# Nanobody substitutions against a Thiomonas DUF7079 protein

The site on this DUF7079 family protein from an unclassified Thiomonas combines leucine, valine and phenylalanine side chains with glycine-rich stretches of accessible backbone. A binder has to cover greasy surface while satisfying the polar main chain beside it.

Target: MRIQDLGNSMTPDDREFIWTQLADFFTTADVAAYADFPRLAEFPLRDLREIFFGEVAIVCGHNLLGTTPSLSEGFDPDWVKREARRVIARRARGVRGRAAYLASRLVYRCLCGGVWREVEAALARLPRRSAP

Starting nanobody: QVQLVESGGGLVQAGGSLRLSCAASGASINDLLITWFRQAPGKEREFVAAVIFLIGFETYLPSVKGRFTISRDNAKNTVYLQMSSLKPEDTAVYYCGGIPLNAGLRERLKRYWGQGTQVTVSS

A model of the two together, with the target as the first chain:
Amino acid sequence: MRIQDLGNSMTPDDREFIWTQLADFFTTADVAAYADFPRLAEFPLRDLREIFFGEVAIVCGHNLLGTTPSLSEGFDPDWVKREARRVIARRARGVRGRAAYLASRLVYRCLCGGVWREVEAALARLPRRSAP
Amino acid sequence: QVQLVESGGGLVQAGGSLRLSCAASGASINDLLITWFRQAPGKEREFVAAVIFLIGFETYLPSVKGRFTISRDNAKNTVYLQMSSLKPEDTAVYYCGGIPLNAGLRERLKRYWGQGTQVTVSS
């Protein structure tokens, strides 16, 4: 069995880590300087992108709408986790919940593409791993 | 370079109406998130309304929903805030702001603001 056959499996702890790392890209925090930032590169970029636009941008994208100075060093991680779970619950909850989710997703997809570009750039600057 | 200029403020009696304008240059209003904020003396700036014309998205502060509406004139590259049923608590300086839709966080400093226009609602 190849390692990449298991690469799409994700634990709840992995998802919480991804949520909190990606959320701080919506602030002035230097996320690329976090000691645990390189762990983010262990996940396929496709999965990170889906979590970013499908979950995190919906929670954190409002930081781009309002007055800018409210958050300078990151979101409260417990708040991010609670709100991301609420997004997931809403998208699973009937037609009205799904419709509200898709409407929000469209808005923040339009608004947050530049932040995703910054995530990609930060990941691209990580040292390339050599095979053992 | 994007510039935004607000106009149309003034003195109006409670229950009256006023239309604010936000004229943009340097970018199309259809490529921006356009946001209206207001600020009363001694208070923090308050979100009023936002629009993304490209996808037909509008959102309003609950206390103004149903009374304020956003529209546009593409030929003049201008956004309007039509204010109806005005109340004394709507008294403030009103600002329009714009962010390019593809802006990242560092590009938050590229949010462009007008100079503001005073709205005063007397009883």

Numbering is sequential along each chain and follows no antibody scheme. All structures and binding outcomes are computational estimates, and none has been measured. Each trial modifies the incumbent, the best design up to that point.

Trial 1. G56D/A103G changes CDR2 Gly56, which has no stable target contact, and CDR3 Ala103, which grazes target Leu111, Gly114 and Val115. In predicted binding, this is a large step backward from the incumbent. No reliable complex emerges, and either the added charge or a floppier CDR3 could be responsible.

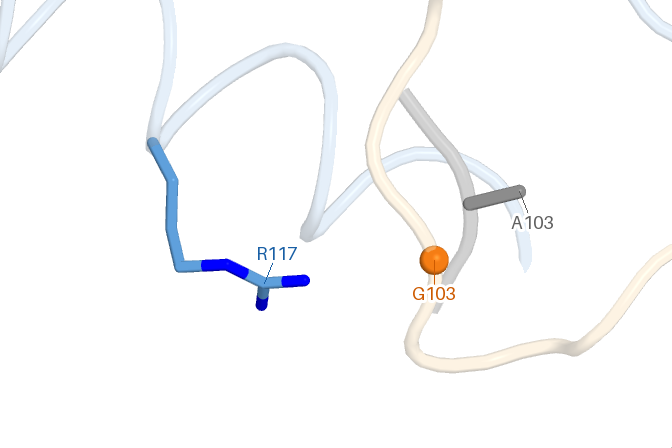
A103G near target Arg117, with the old side chain gray, the new one orange and target residues blue. Throughout, dashed lines are the polar contacts of just the one model drawn; some don't hold up in repeat predictions, and the text doesn't count them.

Trial 2. F57W/N102F replaces CDR2 Phe57, which rests on target Val107, and CDR3 Asn102, whose backbone hydrogen-bonds to that of target Gly114. Relative to the incumbent, the predicted interaction is weaker. The binding mode becomes uncertain, perhaps because one of the larger rings does not fit.

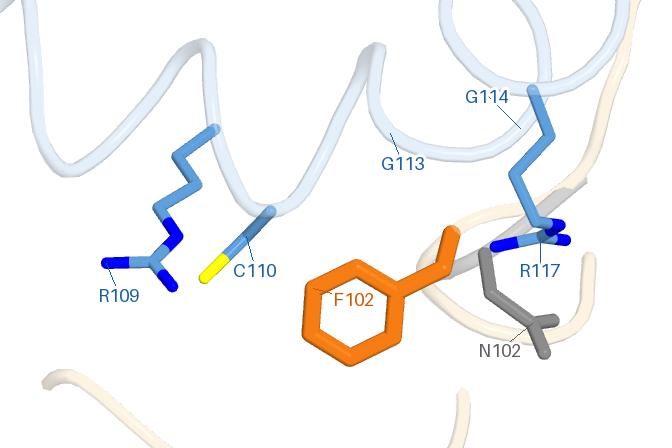
N102F with target Cys110, Gly113, Gly114 and Arg117.

Trial 3. N102Q/R111I lengthens Asn102 and removes CDR3 Arg111, which hydrogen-bonds to the backbone of target Leu64 and Gly66. Swapped into the incumbent, the pair severely impairs modelled binding. The pose is unresolved. An isoleucine side chain cannot donate those bonds, a plausible cost alongside any from glutamine.

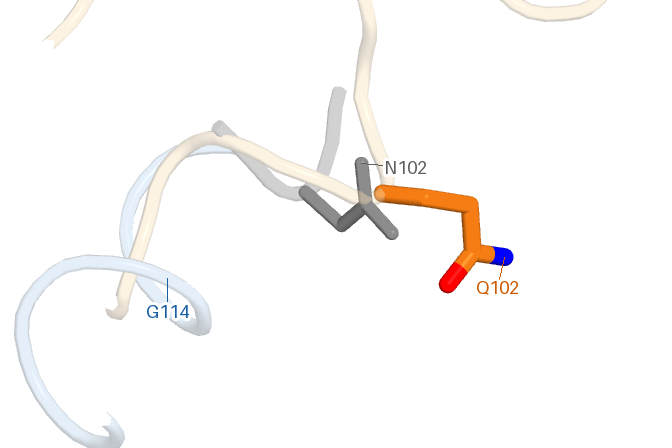
N102Q laid onto the earlier design's pose, beside target Gly114.

Trial 4. F57M/L101W takes the ring away from target Val107 and enlarges CDR3 Leu101, which brushes target Cys110 and Leu111. Predicted binding falls far behind the incumbent's. With no dependable pose, lost aromatic packing and crowding by tryptophan both remain possible causes.

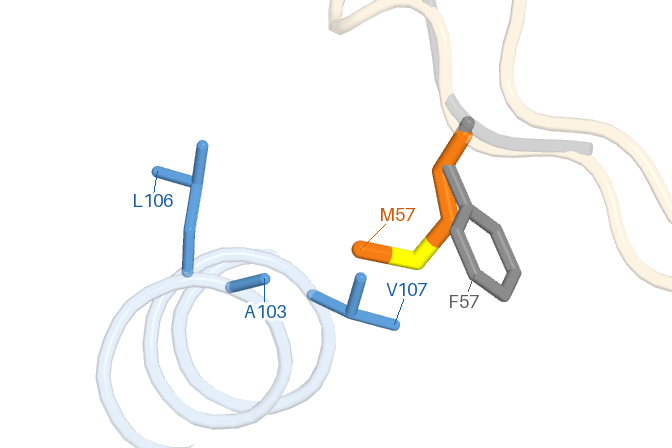
F57M laid onto the earlier design's pose, near target Leu106 and Val107.

Trial 5. F57Y/L105F adds a hydroxyl to Phe57 and replaces CDR3 Leu105, which lies against target Thr27 and bonds through its backbone to target Glu118. The predicted interaction is neither stronger nor weaker than the incumbent's. Tyr57 keeps the Val107 contact, while Phe105 keeps the old contacts and adds target Phe25 and Thr28. Touching more residues evidently need not help, and the incumbent stays.

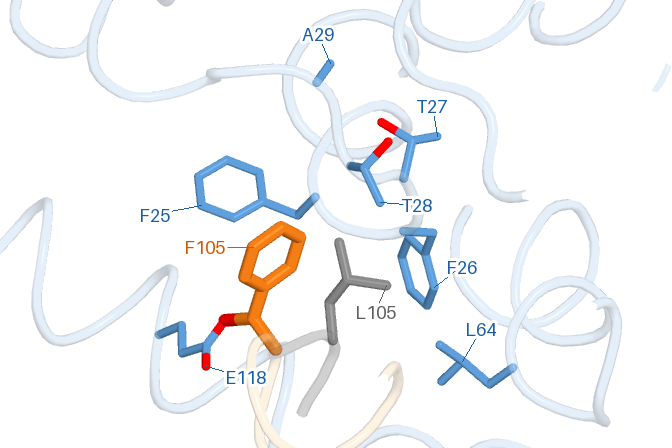
L105F among target Phe25, Phe26, Thr27, Thr28 and Glu118.

Trial 6. F57L/L105F repeats the substitution beside target Thr27, with leucine replacing the ring on target Val107. The change impairs predicted binding, and no convincing pose results. Only position 57 differs from trial 5, suggesting that a flat, six-membered ring suits this spot better than a branched chain.

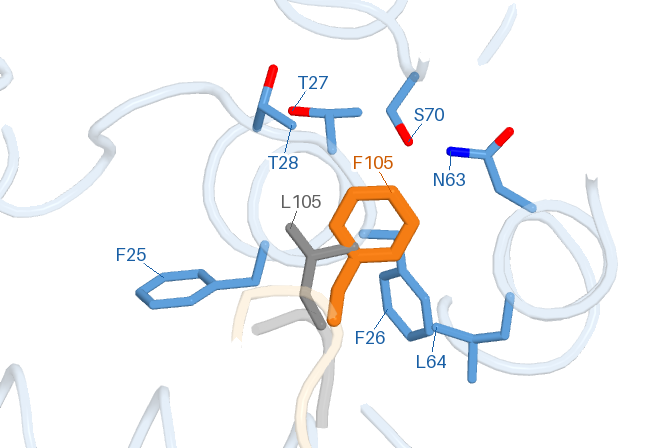
L105F with target Phe25, Phe26, Thr27 and Thr28.

Trial 7. L105I/R108L changes Leu105, against target Thr27, and CDR3 Arg108, which leans on target Leu64. In predicted binding, this is a large improvement, and it becomes the incumbent. Ile105 now meets target Phe26 and Val115 and keeps its backbone bond to Glu118, although binder Arg106 loses its own. Leu108 covers Leu64 without a charge. Better hydrophobic matching is the likely reason, but neither substitution is tested alone.

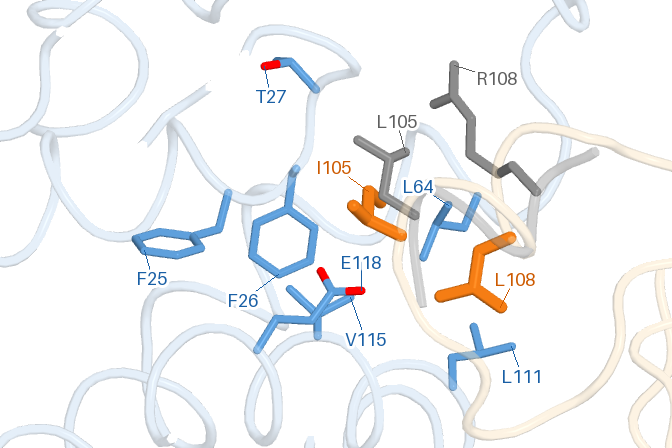
L105I/R108L with target Phe26, Leu64, Val115 and Glu118.

Trial 8. I55T/L109I alters CDR2 Ile55, seated on target Leu106, Val107 and Cys110, and CDR3 Leu109, which in the incumbent contacts target Thr27, Thr28 and Leu71. The predicted interaction becomes much weaker, with no trustworthy pose. Threonine may be too small and polar for its patch, or the shifted branch at 109 may fit poorly.

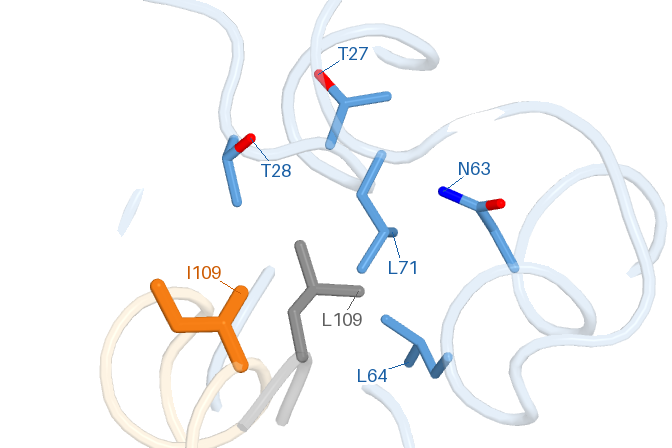
L109I near target Thr27, Thr28 and Leu71.

Trial 9. G56D/I99R changes the non-contacting Gly56 and CDR3 Ile99, which touches target Leu64. Swapped into the incumbent, the pair impairs modelled binding. Asp56 finds no partner, while Arg99 stays on Leu64 and hydrogen-bonds to the backbone of target Leu111. Binder Asn102 loses a bond to target Gly113, and Ile105 leaves target Val115, losses that may outweigh the new bond.

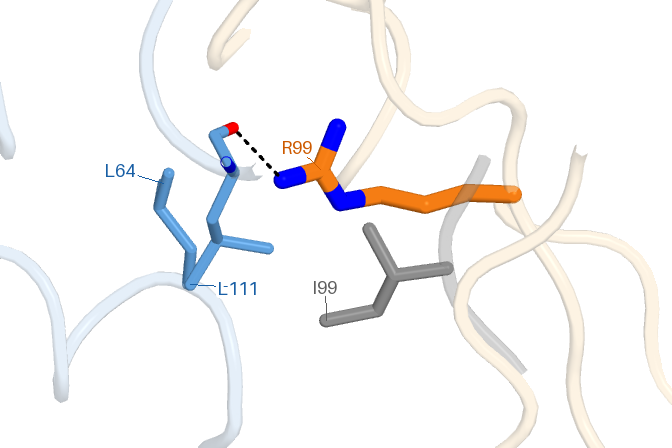
I99R with target Leu64 and Leu111.

Trial 10. E58T/I99R pairs the same substitution beside target Leu64 with one at CDR2 Glu58, which has no persistent target contact. In predicted binding, this is a step backward. Thr58 makes no steady contact either, and Arg99 only skims target Leu64 and Leu111. Ile105 again loses target Val115, hinting that this packing matters.

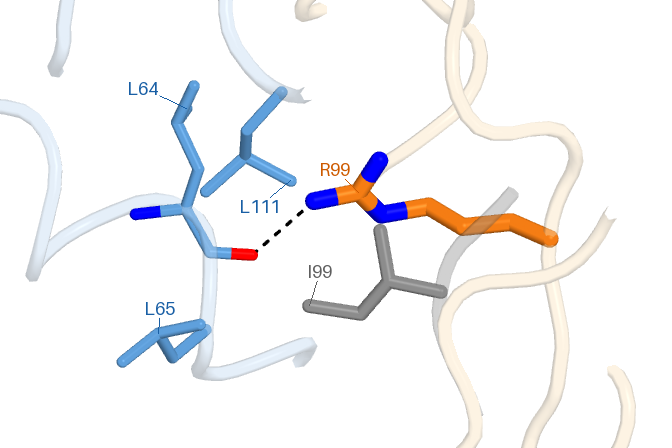
I99R near target Leu64, Leu65 and Leu111.

Trial 11. F57S/L109T replaces Phe57, now against target Leu65 and Val107, and Leu109, against target Thr27, Thr28 and Leu71. Relative to the incumbent, the predicted interaction is far weaker. The nanobody cannot be placed reliably, probably because small hydroxyl-bearing residues leave hydrophobic surface uncovered.

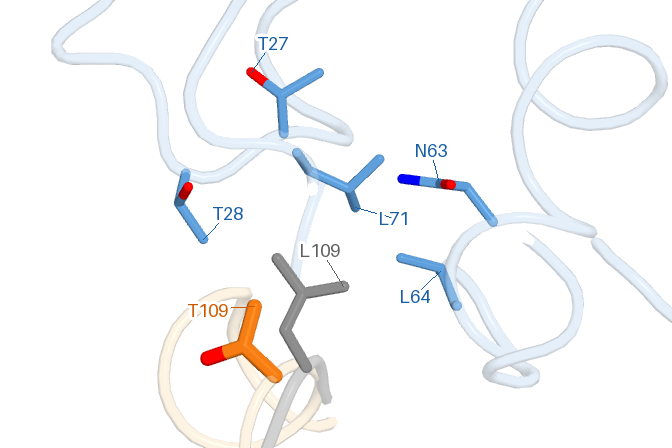
L109T with target Thr27, Thr28 and Leu71.

Trial 12. I99F/N102T changes Ile99, on target Leu64, and Asn102, which in the incumbent hydrogen-bonds to target Cys110, Gly113, Gly114 and Arg117. The change sharply impairs predicted binding and leaves the pose in doubt. Threonine may lack the amide's reach to the target backbone, though the new ring could also interfere.

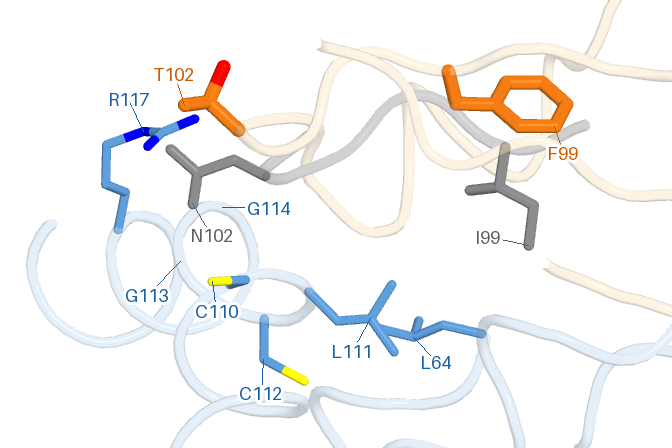
I99F/N102T with target Leu64, Cys110, Gly113, Gly114 and Arg117.

Trial 13. L33K/I52V alters CDR1 Leu33, against target Leu65 and Leu111, and CDR2 Ile52, also against target Leu111. In modelled binding, this is a major step backward. No credible complex forms. Burying lysine among leucines is probably costly, and the shorter valine may leave a gap.

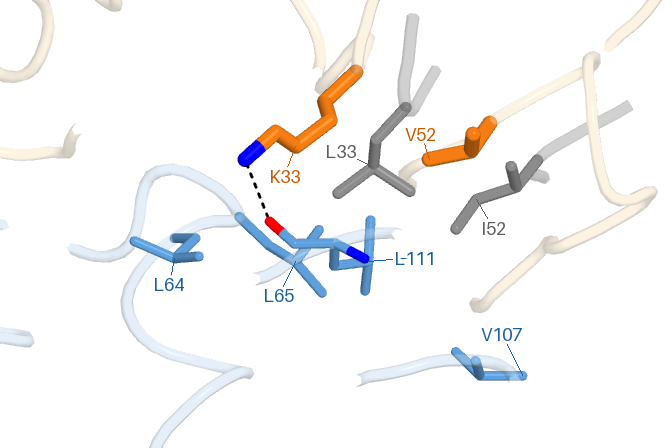
L33K/I52V with target Leu64, Leu65, Val107 and Leu111.

Trial 14. G104N/L109N changes CDR3 Gly104, in faint contact with target Gly114 and Glu118, and Leu109, against target Thr27, Thr28 and Leu71. The predicted interaction is much weaker, and the pose is unsettled. Position 104 may lack room for a side chain, and an amide is a poor stand-in for leucine.

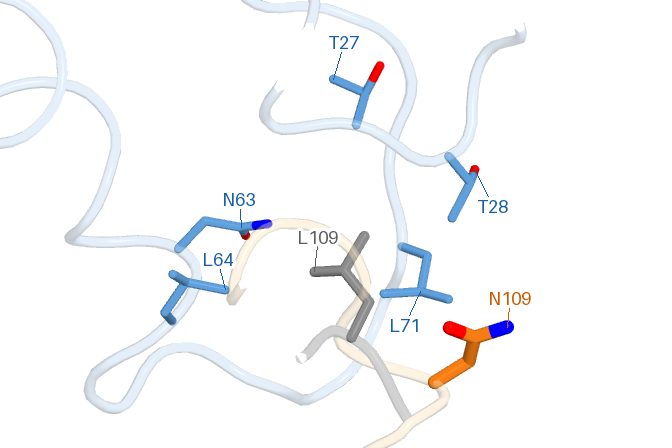
L109N laid onto the earlier design's pose, near target Thr27, Thr28 and Leu71.

Trial 15. I99F/G104N enlarges Ile99, on target Leu64, and Gly104, near target Gly114 and Glu118. Swapped into the incumbent, the pair greatly impairs predicted binding, without a reliable pose. Each also appears in an earlier setback, but never alone, so the cause stays open.

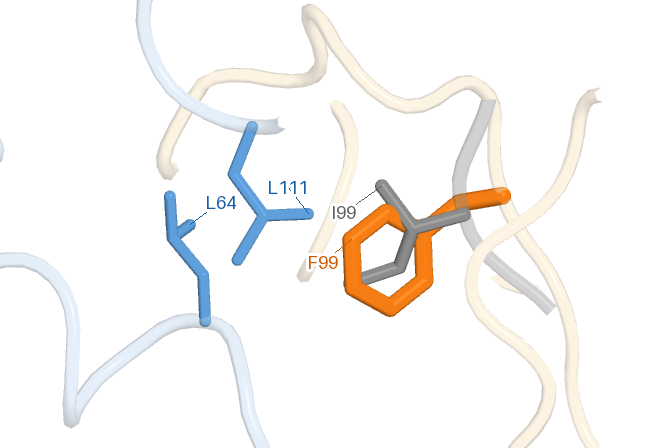
I99F laid onto the earlier design's pose, with target Leu64 and Leu111.

Trial 16. L109P/R111D replaces Leu109, against target Thr27, Thr28 and Leu71, and binder Arg111, bonded to the backbone of target Leu64. Predicted binding takes a large step backward. No clear arrangement survives. Proline may distort the loop, and aspartate cannot donate a hydrogen bond to a carbonyl.

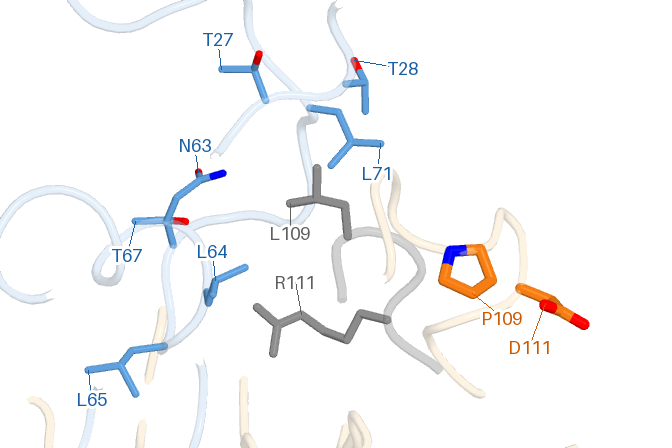
L109P/R111D laid onto the earlier design's pose, with target Thr27, Thr28, Leu64 and Leu71.

Trial 17. I99R/P100R changes Ile99, on target Leu64, and CDR3 Pro100, which has no lasting target contact. Relative to the incumbent, the predicted interaction is stronger, and this design takes over. Arg99 rests on Leu64 and hydrogen-bonds to its backbone, while Arg100 has no steady partner. Binder Leu101 and Leu108 gain packing against target Leu111, and Ala103 gains a backbone bond to target Val115, though Asn102 loses its bond to Gly113. Since I99R accompanies setbacks in trials 9 and 10, replacing proline may be what lets the loop settle, but P100R is not tested alone.

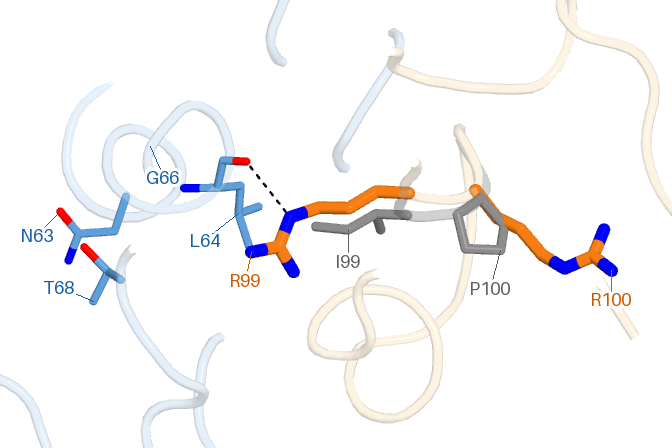
I99R/P100R near target Asn63, Leu64, Gly66 and Thr68.

Trial 18. I105L/L108M changes Ile105, against target Phe26 and Val115, and Leu108, against target Leu64 and Leu111. The change severely impairs modelled binding. Leu105 keeps Phe26 and the backbone bond to Glu118 but loses Val115. Met108 keeps Leu64 and trades Leu111 for Val115, while binder Phe57 gains target Leu65. Side-chain shape probably matters here, though these modest shifts do not fully explain so large a drop.

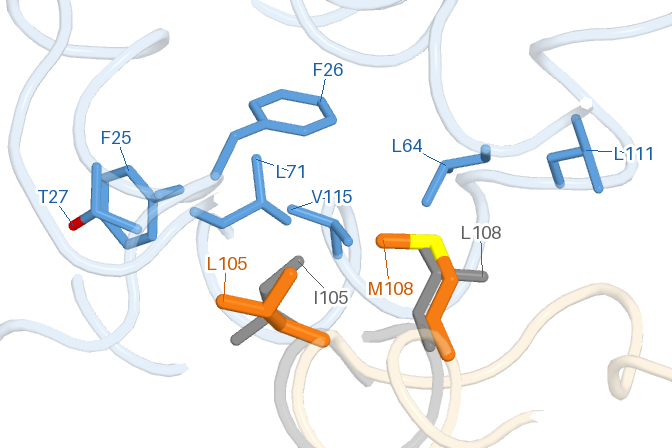
I105L/L108M with target Phe26, Leu64, Leu111 and Val115.

The best design overall comes from trial 17 and carries I99R/P100R/L105I/R108L. Its interface is modelled with confidence, and its predicted binding is far better than that of the starting nanobody.

Final nanobody: QVQLVESGGGLVQAGGSLRLSCAASGASINDLLITWFRQAPGKEREFVAAVIFLIGFETYLPSVKGRFTISRDNAKNTVYLQMSSLKPEDTAVYYCGGRRLNAGIRELLKRYWGQGTQVTVSS

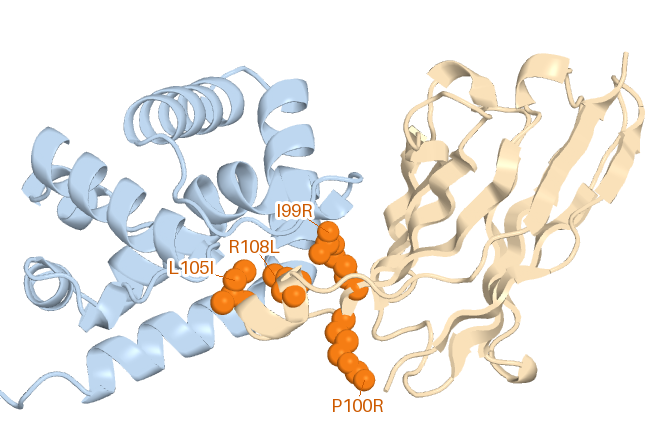
The final complex, with the target pale blue, the binder pale orange and side chains that differ from the start as orange spheres.

The predictions favor hydrophobic cover of the target's helices: binder Leu33 on Leu65 and Leu111, Ile55 on Leu106, Val107 and Cys110, and phenylalanine or possibly tyrosine at 57 on Val107. In CDR3, they favor Leu101 on target Cys110 and Leu111, Ile105 between Phe26 and Val115, and Leu108 between Leu64 and Leu111. Framework Phe37 covers target Gly66 and Thr67.

The favored polar contacts mostly involve target backbone. Binder Arg111 bonds to Leu64 and Gly66, and Arg99, alongside Arg100, bonds to Leu64. Binder Asn102 engages Cys110, Leu111, Gly114 and Arg117, while the backbones of Ala103 and Ile105 bond to Val115 and Glu118 respectively.

The predictions argue against polar or smaller residues at the hydrophobic positions, and against replacing binder Asn102, Gly104, Arg111 or Leu109, although Leu109 is not among the final design's main contacts. Every trial combines substitutions, so these cautions are inferences about individual positions.